Changing a minibinder against the enamine deaminase RidA

The target is the enamine deaminase RidA, with this sequence: MTVTTTNAAATDTTTDTARARIERVATTPDWYEPYRISQAIRAGGLIFVSGQAGFDEGGGTVDGGFLAQGRQAFRNVERVLAEAGATFADVVKVGIYVRNMAENLDDVIRLREEFLSLPYPADTLVEVSSLARPDWLIEVEVTALDR

The starting design is a 94-residue minibinder: SIFERAVARARELVERFLSEHLAAMKARDPKGGKKVERALRRLADLLEQIQEQGEASIAQKRHMEVLFQQLAKHRDNPAVAQVLADLRAQAENI

A model of the two together, with the target as the first chain:
Amino acid sequence: MTVTTTNAAATDTTTDTARARIERVATTPDWYEPYRISQAIRAGGLIFVSGQAGFDEGGGTVDGGFLAQGRQAFRNVERVLAEAGATFADVVKVGIYVRNMAENLDDVIRLREEFLSLPYPADTLVEVSSLARPDWLIEVEVTALDR
Amino acid sequence: SIFERAVARARELVERFLSEHLAAMKARDPKGGKKVERALRRLADLLEQIQEQGEASIAQKRHMEVLFQQLAKHRDNPAVAQVLADLRAQAENI
């Protein structure tokens, strides 16, 4: 984790400099660093969490089909948010990318119920022909307030 | 009800920590104190919503557990360890 430091001798002028900074957020292990992706970026009062799929800590796709992968994808987002000191209650935008929308839409609604609360974030839900791995069925990205 | 008492007690535990322990923690560990403060203020907001609703949703219970995990990272502070233990006890009835 990279921490931006404020020089005590320059406290008044460091506010503008600190606002321009881009801070990487990473879990241990950082499962995205080998692919040159930050797990999240903290900037401008926001936290941008890279899309997460239904993979475990070893990088293997979890068993159990769409709903199991969806729960794992949301848990991976949750872990990254927690590293930044946030929860899903801070999320203002969710992007959900799925395969086989007709079969899986009800499970998306269930996933939102399990992880999101009022006021619900803004949302994009789209069907895609593929994700980065052929066995991934769902990917979830979020933007959260850094507060 | 058992639920209403648990929510009220949890809110009291949060407010007591913020008023009685936070300043001393921030003086000794400014970064850790800031993180604990953030987690506790989010927990206070969540408990207020739960109280107004009269129940906790599946998502809200998950949010509460995530906040407990954030607090747990600072349990080397005895006041944090104690408030976390007390909060987890109340959460069993929420």

The site on RidA combines helix and loop. One stretch, from Arg75 to Asp90, carries the acidic Glu78, Glu83 and Asp90 and a short loop of Gly85, Ala86 and Thr87. Another, from Glu113 to Leu118, includes the hydrophobic Phe115 and Leu116, and the C-terminal Arg147 completes the site. The binder meets this surface with its second and third helices.

All structures and binding outcomes here are computed predictions, and none has been measured. Each candidate is made from the best design so far, called the parent, and compared with it.

The first candidate carries R38S. In the binder's second helix, Arg38 rests against the target's Gly85 and lies close to the target's Arg42. The predicted affinity conferred by R38S exceeds that of the parent, so the change is kept. Ser38 only grazes the target's Gly85 and Arg147. The gain probably comes from removing a long, positively charged side chain that reaches toward another positive charge.

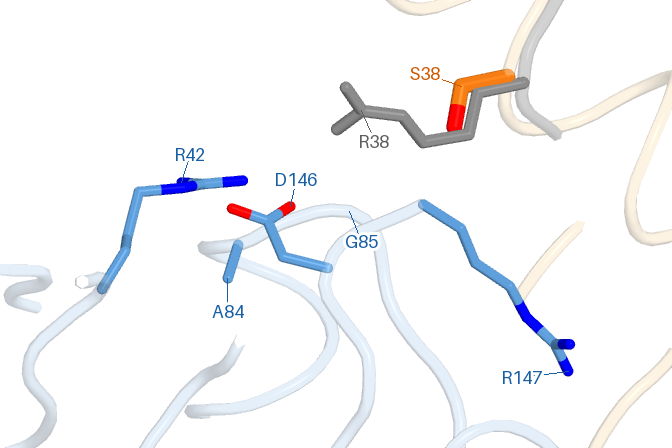
R38S, with the old side chain in gray, the new one in orange, and target residues including Arg42, Gly85 and Arg147 in blue. Each close-up shows one of several predicted models, with close polar atoms joined by dashes; the description keeps to bonds found in a majority of the models.

Consider R42Q/R62I. The binder's own Arg42, in the second helix, forms a salt bridge with the target's Asp90 and hydrogen bonds to the backbone of Gly85 and Arg147. Its Arg62, in the third helix, pairs with the target's Glu78 and lies against Phe115. Relative to the parent, predicted affinity is greatly lowered, and the pair is dropped. No reliable bound structure emerges. Losing charges that complement the target is a plausible cause, but this candidate cannot separate the two changes.

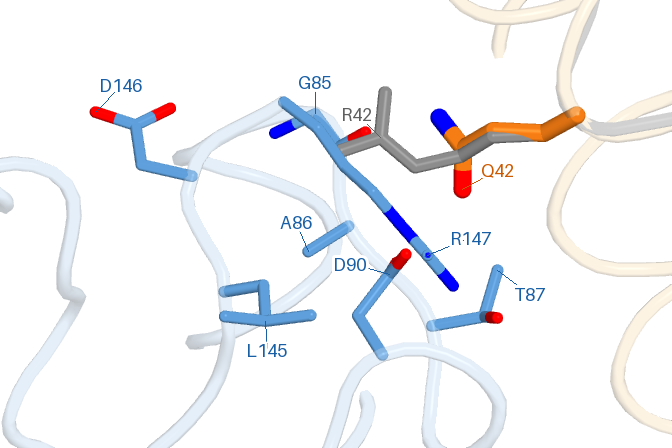
R42Q laid onto the parent's pose, near the target's Gly85, Asp90 and Arg147.

L67F alters a leucine in the binder's third helix that sits against the target's Thr87. It yields a binder predicted to grip the target far less firmly than the parent, so Leu67 stays. The binder cannot be placed with confidence, but a rigid aromatic ring may be too bulky for the space beside Thr87.

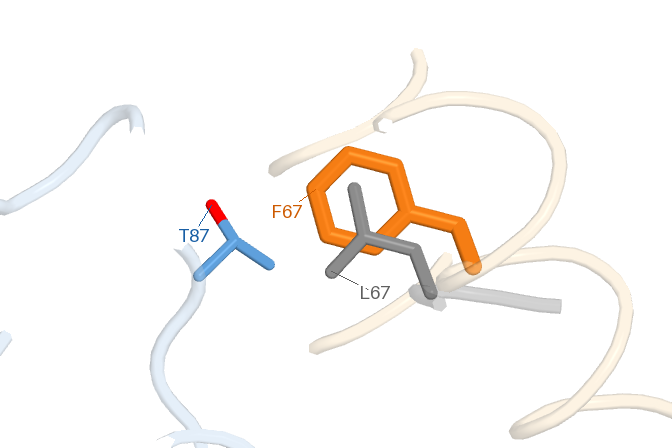
L67F beside the target's Thr87.

R62N changes only the binder arginine that reaches the target's Glu78 and Phe115. The modelled affinity conferred by R62N trails that of the parent by a wide margin, and the change is discarded. Its contacts are uncertain. Asparagine is short and neutral, so it presumably supplies neither the salt bridge nor the long stem that lies against the phenylalanine.

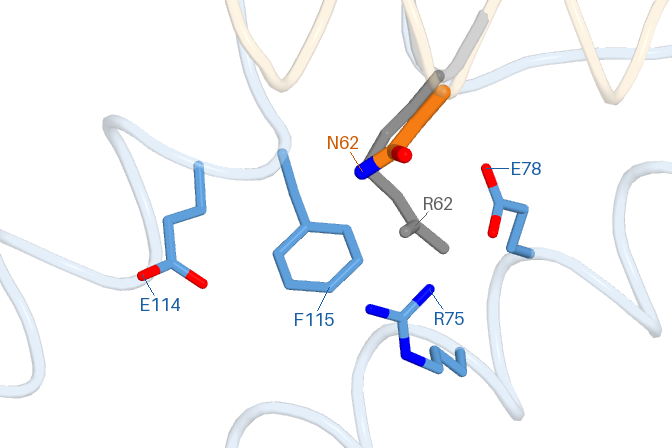
R62N with the target's Arg75, Glu78, Glu114 and Phe115.

Consider R42F, which puts an aromatic ring where the binder's Arg42 meets the target's Asp90 and the backbone of Gly85 and Arg147. Computed affinity is sharply lowered, and the parent stands. There is no dependable pose to inspect, but a phenylalanine side chain can neither pair with a carboxylate nor donate hydrogen bonds, which likely makes it a poor match for this polar spot.

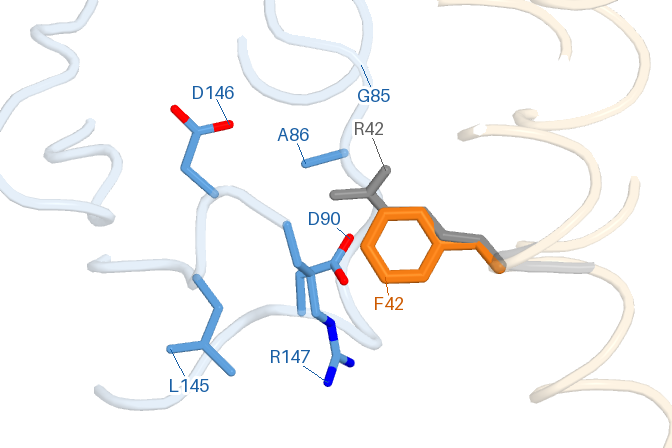
R42F laid onto the parent's pose, near the target's Gly85, Asp90 and Arg147.

A59S adds a hydroxyl to Ala59, which nestles from the binder's third helix against the target's Phe115 and Leu116. It yields a binder expected to hold the target much less firmly than the parent, and it is set aside. The bound arrangement is unresolved. One reading is that the hydroxyl gives up water in a snug, nonpolar spot without finding a partner in return.

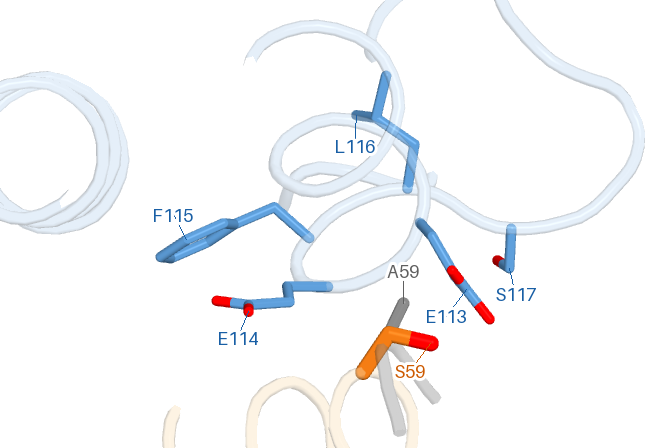
A59S beside target residues Glu113 through Ser117.

Q60R/K73D changes two third-helix residues at the fringe of the interface: the binder's Gln60 brushes the target's Ser117, and its Lys73 just reaches Glu83. The predicted affinity conferred by the pair falls far short of the parent's, so neither is kept. No trustworthy pose results. Aspartate at position 73 could be repelled by Glu83, although the arginine at position 60 may be equally responsible.

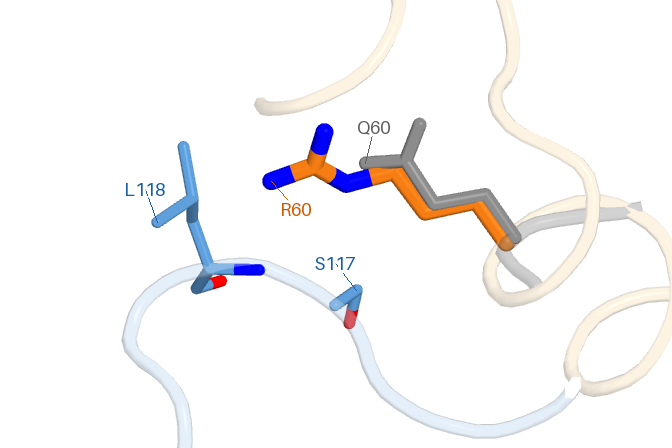
Q60R laid onto the parent's pose, near the target's Ser117 and Leu118.

Consider Q70E. Gln70, in the binder's third helix, touches the target's Gly85 and hydrogen bonds to the backbone of Ala86. Relative to the parent, modelled affinity is much lowered, and the change is dropped. The complex is too uncertain to show new contacts. Glutamate has nearly the shape of glutamine but lacks its hydrogen-bond donor, and its negative charge may be unwelcome on this acidic part of the target.

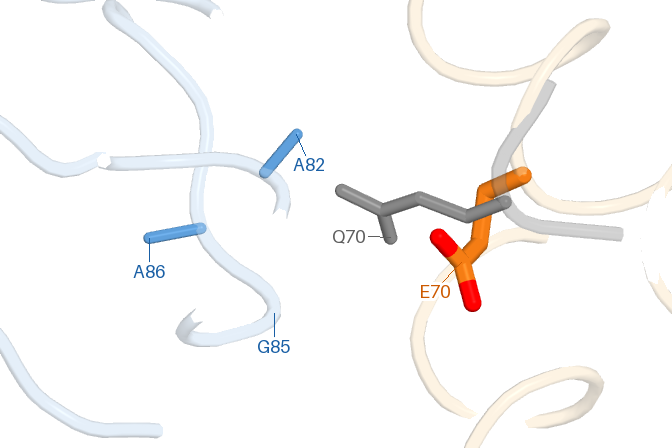
Q70E with the target's Ala82, Gly85 and Ala86.

H63I/V66M alters the middle of the binder's third helix. His63 lies against the target's Phe88 and Ala89 and hydrogen bonds to the backbone of Phe115, while Val66 touches Glu78 and Thr87. The pair yields a binder predicted to grip far less firmly, and the parent is retained. No clear binding mode is found. A branched, nonpolar isoleucine or a longer methionine might fit badly here, and their effects cannot be told apart.

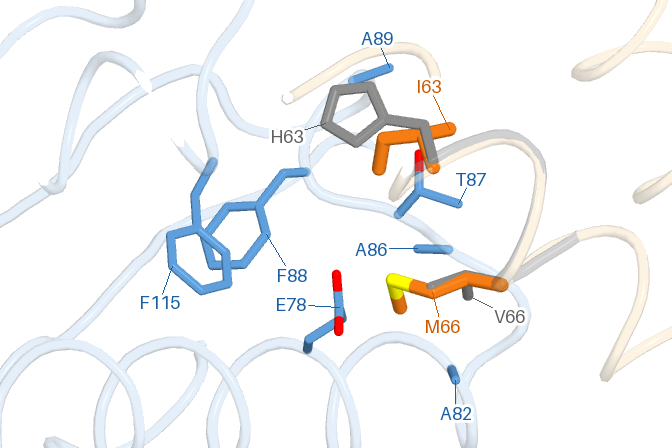
H63I/V66M laid onto the parent's pose, near the target's Glu78, Thr87, Phe88, Ala89 and Phe115.

H63N replaces the same binder histidine, with its contacts to the target's Phe88, Ala89 and Phe115, and leaves Val66 alone. The computed affinity conferred by H63N far exceeds that of the parent, making R38S/H63N the new parent. Asn63 gives up the histidine's contacts and settles against the target's Thr87. That exchange does not by itself explain so large a gain. Possibly a smaller polar residue lets the whole helix seat more comfortably.

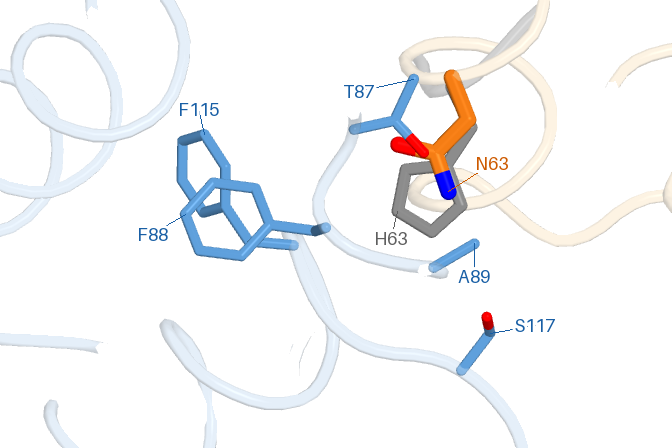
H63N with the target's Thr87, Phe88, Ala89 and Phe115.

Consider R42Q/I58L. The binder's Arg42 still engages the target's Asp90, Gly85 and Arg147, and Ile58, in the third helix, leans on the target's Glu114. Relative to the parent, expected affinity is steeply lowered, and both changes are discarded. The binder's placement is uncertain. Loss of the salt bridge may contribute, as may the different branching of leucine.

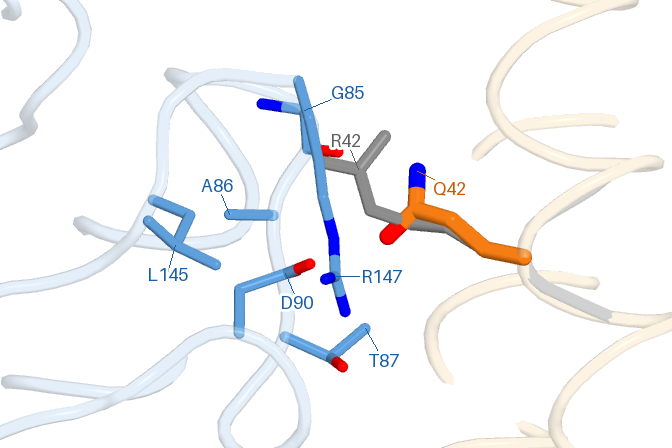
R42Q laid onto the parent's pose, with the target's Gly85, Thr87, Asp90 and Arg147.

R42K/Q70M changes both contacting helices. The binder's Arg42 pairs with the target's Asp90 but also lies near the like charge of Arg147, and its Gln70 now simply rests on Gly85. The pair yields a binder predicted to grip more firmly than the parent, and both changes are carried forward. Lys42 keeps the salt bridge and the backbone hydrogen bonds to Gly85 and Arg147, and fits closely against Asp90. Met70 spreads across the target's Ala82, Gly85 and Ala86, and the binder's Ser38 gains a hydrogen bond to the backbone of Arg147. Methionine plausibly suits this patch of small, nonpolar residues, and lysine may place its charge better, but neither can be credited alone.

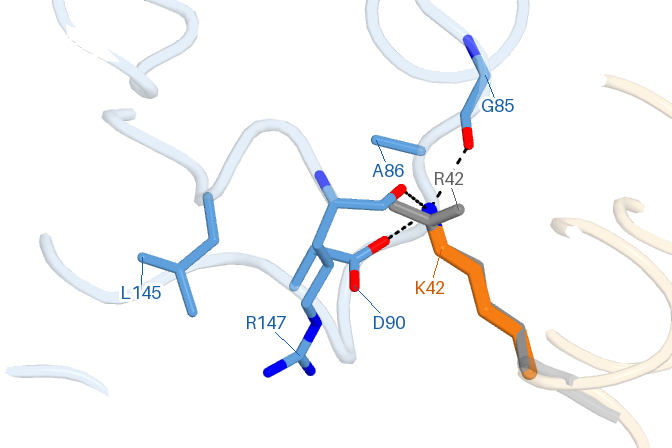
R42K with the target's Gly85, Asp90 and Arg147.

S38K replaces the binder serine that now bonds to the backbone of the target's Arg147. The modelled affinity conferred by S38K roughly equals that of the parent, so Ser38 stays. Lys38 makes only glancing contact with Arg147, and the binder's Lys42 loses its close packing against Asp90. Positive charge thus seems tolerable at position 38, suggesting that the original arginine's drawback lies in its particular shape or its approach to the target's Arg42.

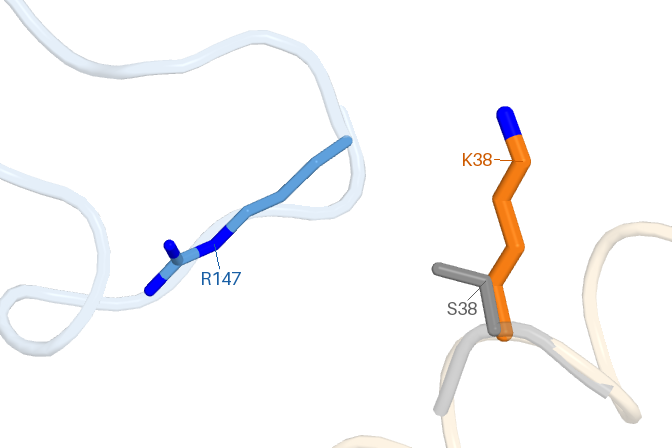
S38K beside the target's Arg147.

Consider A59L. In this parent, Ala59 touches the target's Phe115 and Leu116, and its backbone hydrogen bonds to that of Glu114. Predicted affinity is greatly lowered, and the alanine is retained. No convincing complex is obtained. With the backbones so close, there is probably no room for leucine, however well its hydrophobic character matches the neighbours.

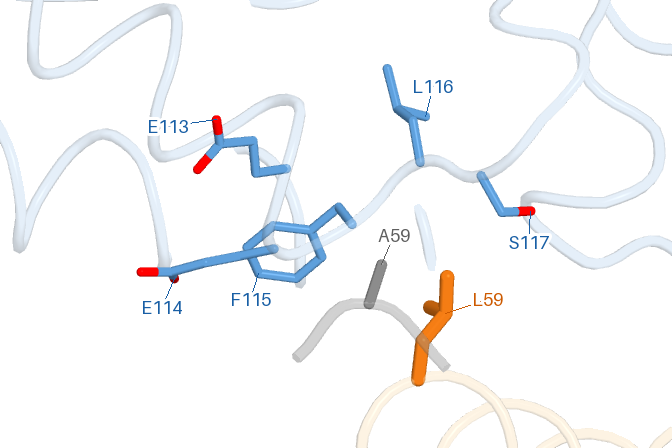
A59L with the target's Glu114, Phe115 and Leu116.

R62Q puts a neutral amide in place of the binder arginine that contacts the target's Glu78 and Phe115. It yields a binder expected to grip far less firmly than the parent, and it is not kept. Its pose remains in doubt. Glutamine reaches farther than asparagine yet also fares badly, which points toward a need for the positive charge.

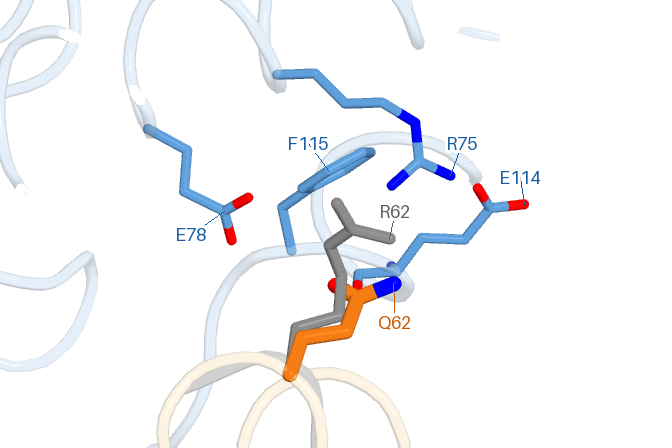
R62Q with the target's Arg75, Glu78, Glu114 and Phe115.

A59R introduces a long, charged side chain where the binder's alanine tucks against the target's Glu114, Phe115 and Leu116. The computed affinity conferred by A59R lags far behind that of the parent, which stays unchanged. No contacts can be assigned with confidence. Although target glutamates lie nearby, the results for serine, leucine and arginine together suggest that size is the limit here.

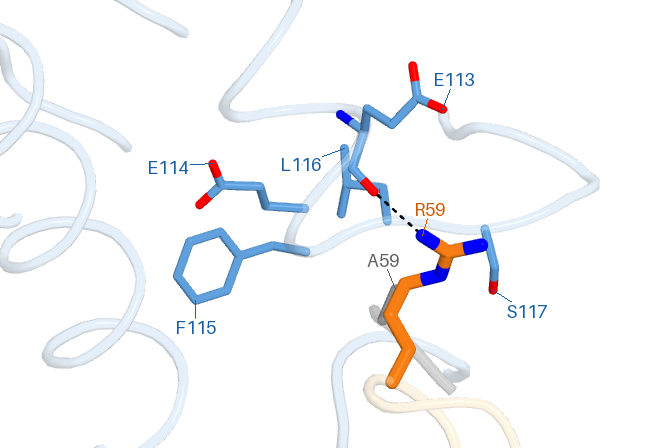
A59R beside target residues Glu113 through Ser117.

Consider R62L, a nonpolar replacement for the binder arginine that bridges to the target's Glu78 and lies along Phe115. Relative to the parent, modelled affinity is sharply lowered, so Arg62 remains. The candidate has no well-defined bound position. Leucine could in principle contact the phenylalanine, but hydrophobic contact apparently cannot stand in for arginine's reach and charge.

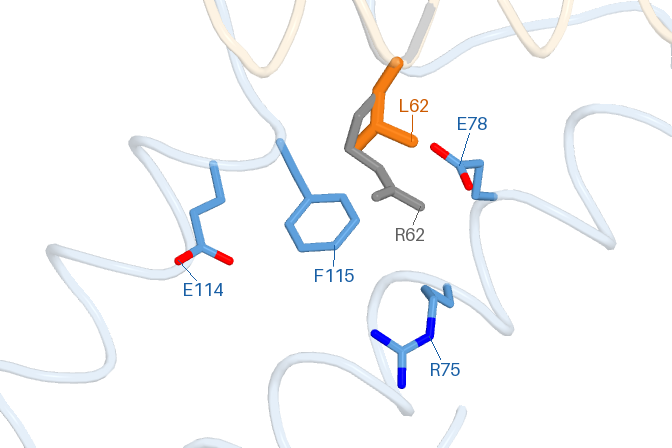
R62L laid onto the parent's pose, near the target's Glu78 and Phe115.

K42Q removes the charge from the binder lysine that pairs with the target's Asp90 and bonds to the backbone of Gly85 and Arg147. It yields a binder predicted to grip less firmly than the parent, and the lysine stays. Gln42 still hydrogen bonds to Gly85 and touches Arg147, but the salt bridge is gone, as are the bonds from binder positions 42 and 38 to the Arg147 backbone. A neutral donor appears to do only part of lysine's job.

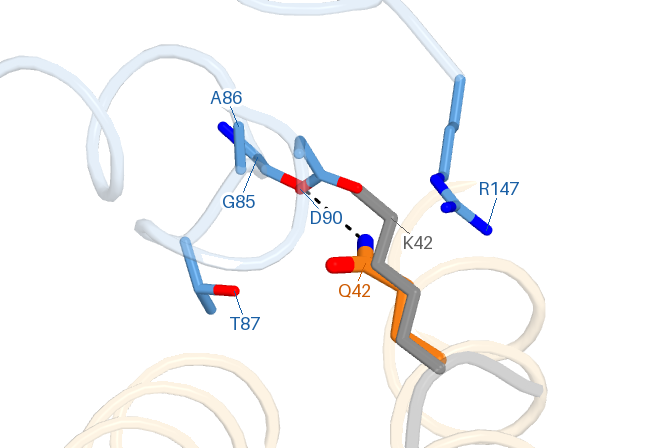
K42Q with the target's Gly85, Asp90 and Arg147.

The best design overall is R38S/R42K/H63N/Q70M. It is predicted to bind far better than the starting design, and its interface is modelled with confidence. Its sequence is: SIFERAVARARELVERFLSEHLAAMKARDPKGGKKVESALRKLADLLEQIQEQGEASIAQKRNMEVLFQMLAKHRDNPAVAQVLADLRAQAENI

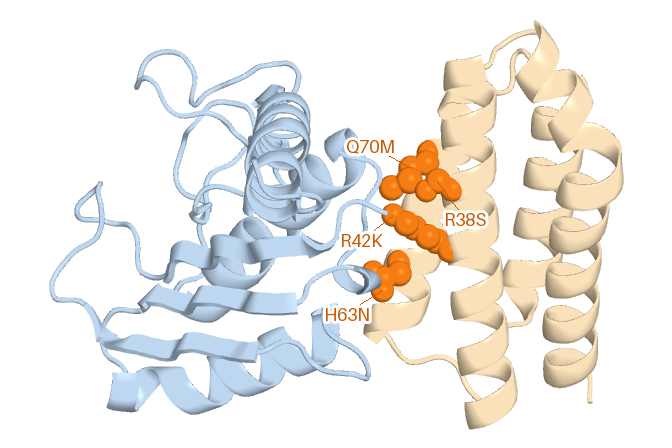
The final complex, with the target in pale blue, the binder in pale orange, and the side chains that differ from the start as orange spheres.

The predictions favor a binder that meets this target's acidic residues with long, positive side chains. Binder Arg62 pairs with Glu78 and covers Phe115, and every replacement tried fares much worse. Position 42 calls for a positive hydrogen-bond donor, lysine in the best design, that reaches both the target's Asp90 and the backbone of Gly85 and Arg147. Binder Lys73 adds a salt bridge to Glu83 in the final model, though its contribution is never isolated.

Between these charges, the predictions favor a close fit: a tiny alanine at binder position 59 against the target's Phe115 and Leu116, and a compact, polar asparagine at 63 and a leucine at 67 against Thr87. The binder's Ile58 and Val66 supply further packing, and Met70 covers the target's Ala82, Gly85 and Ala86, though the evidence for these three comes from paired changes. At the edge, position 38 accepts serine or lysine, and serine is preferred to arginine. The things to avoid are a residue larger than alanine at 59, an aromatic ring at 42 or 67, a negative charge at 70, and loss of the positive charge at 42 or 62.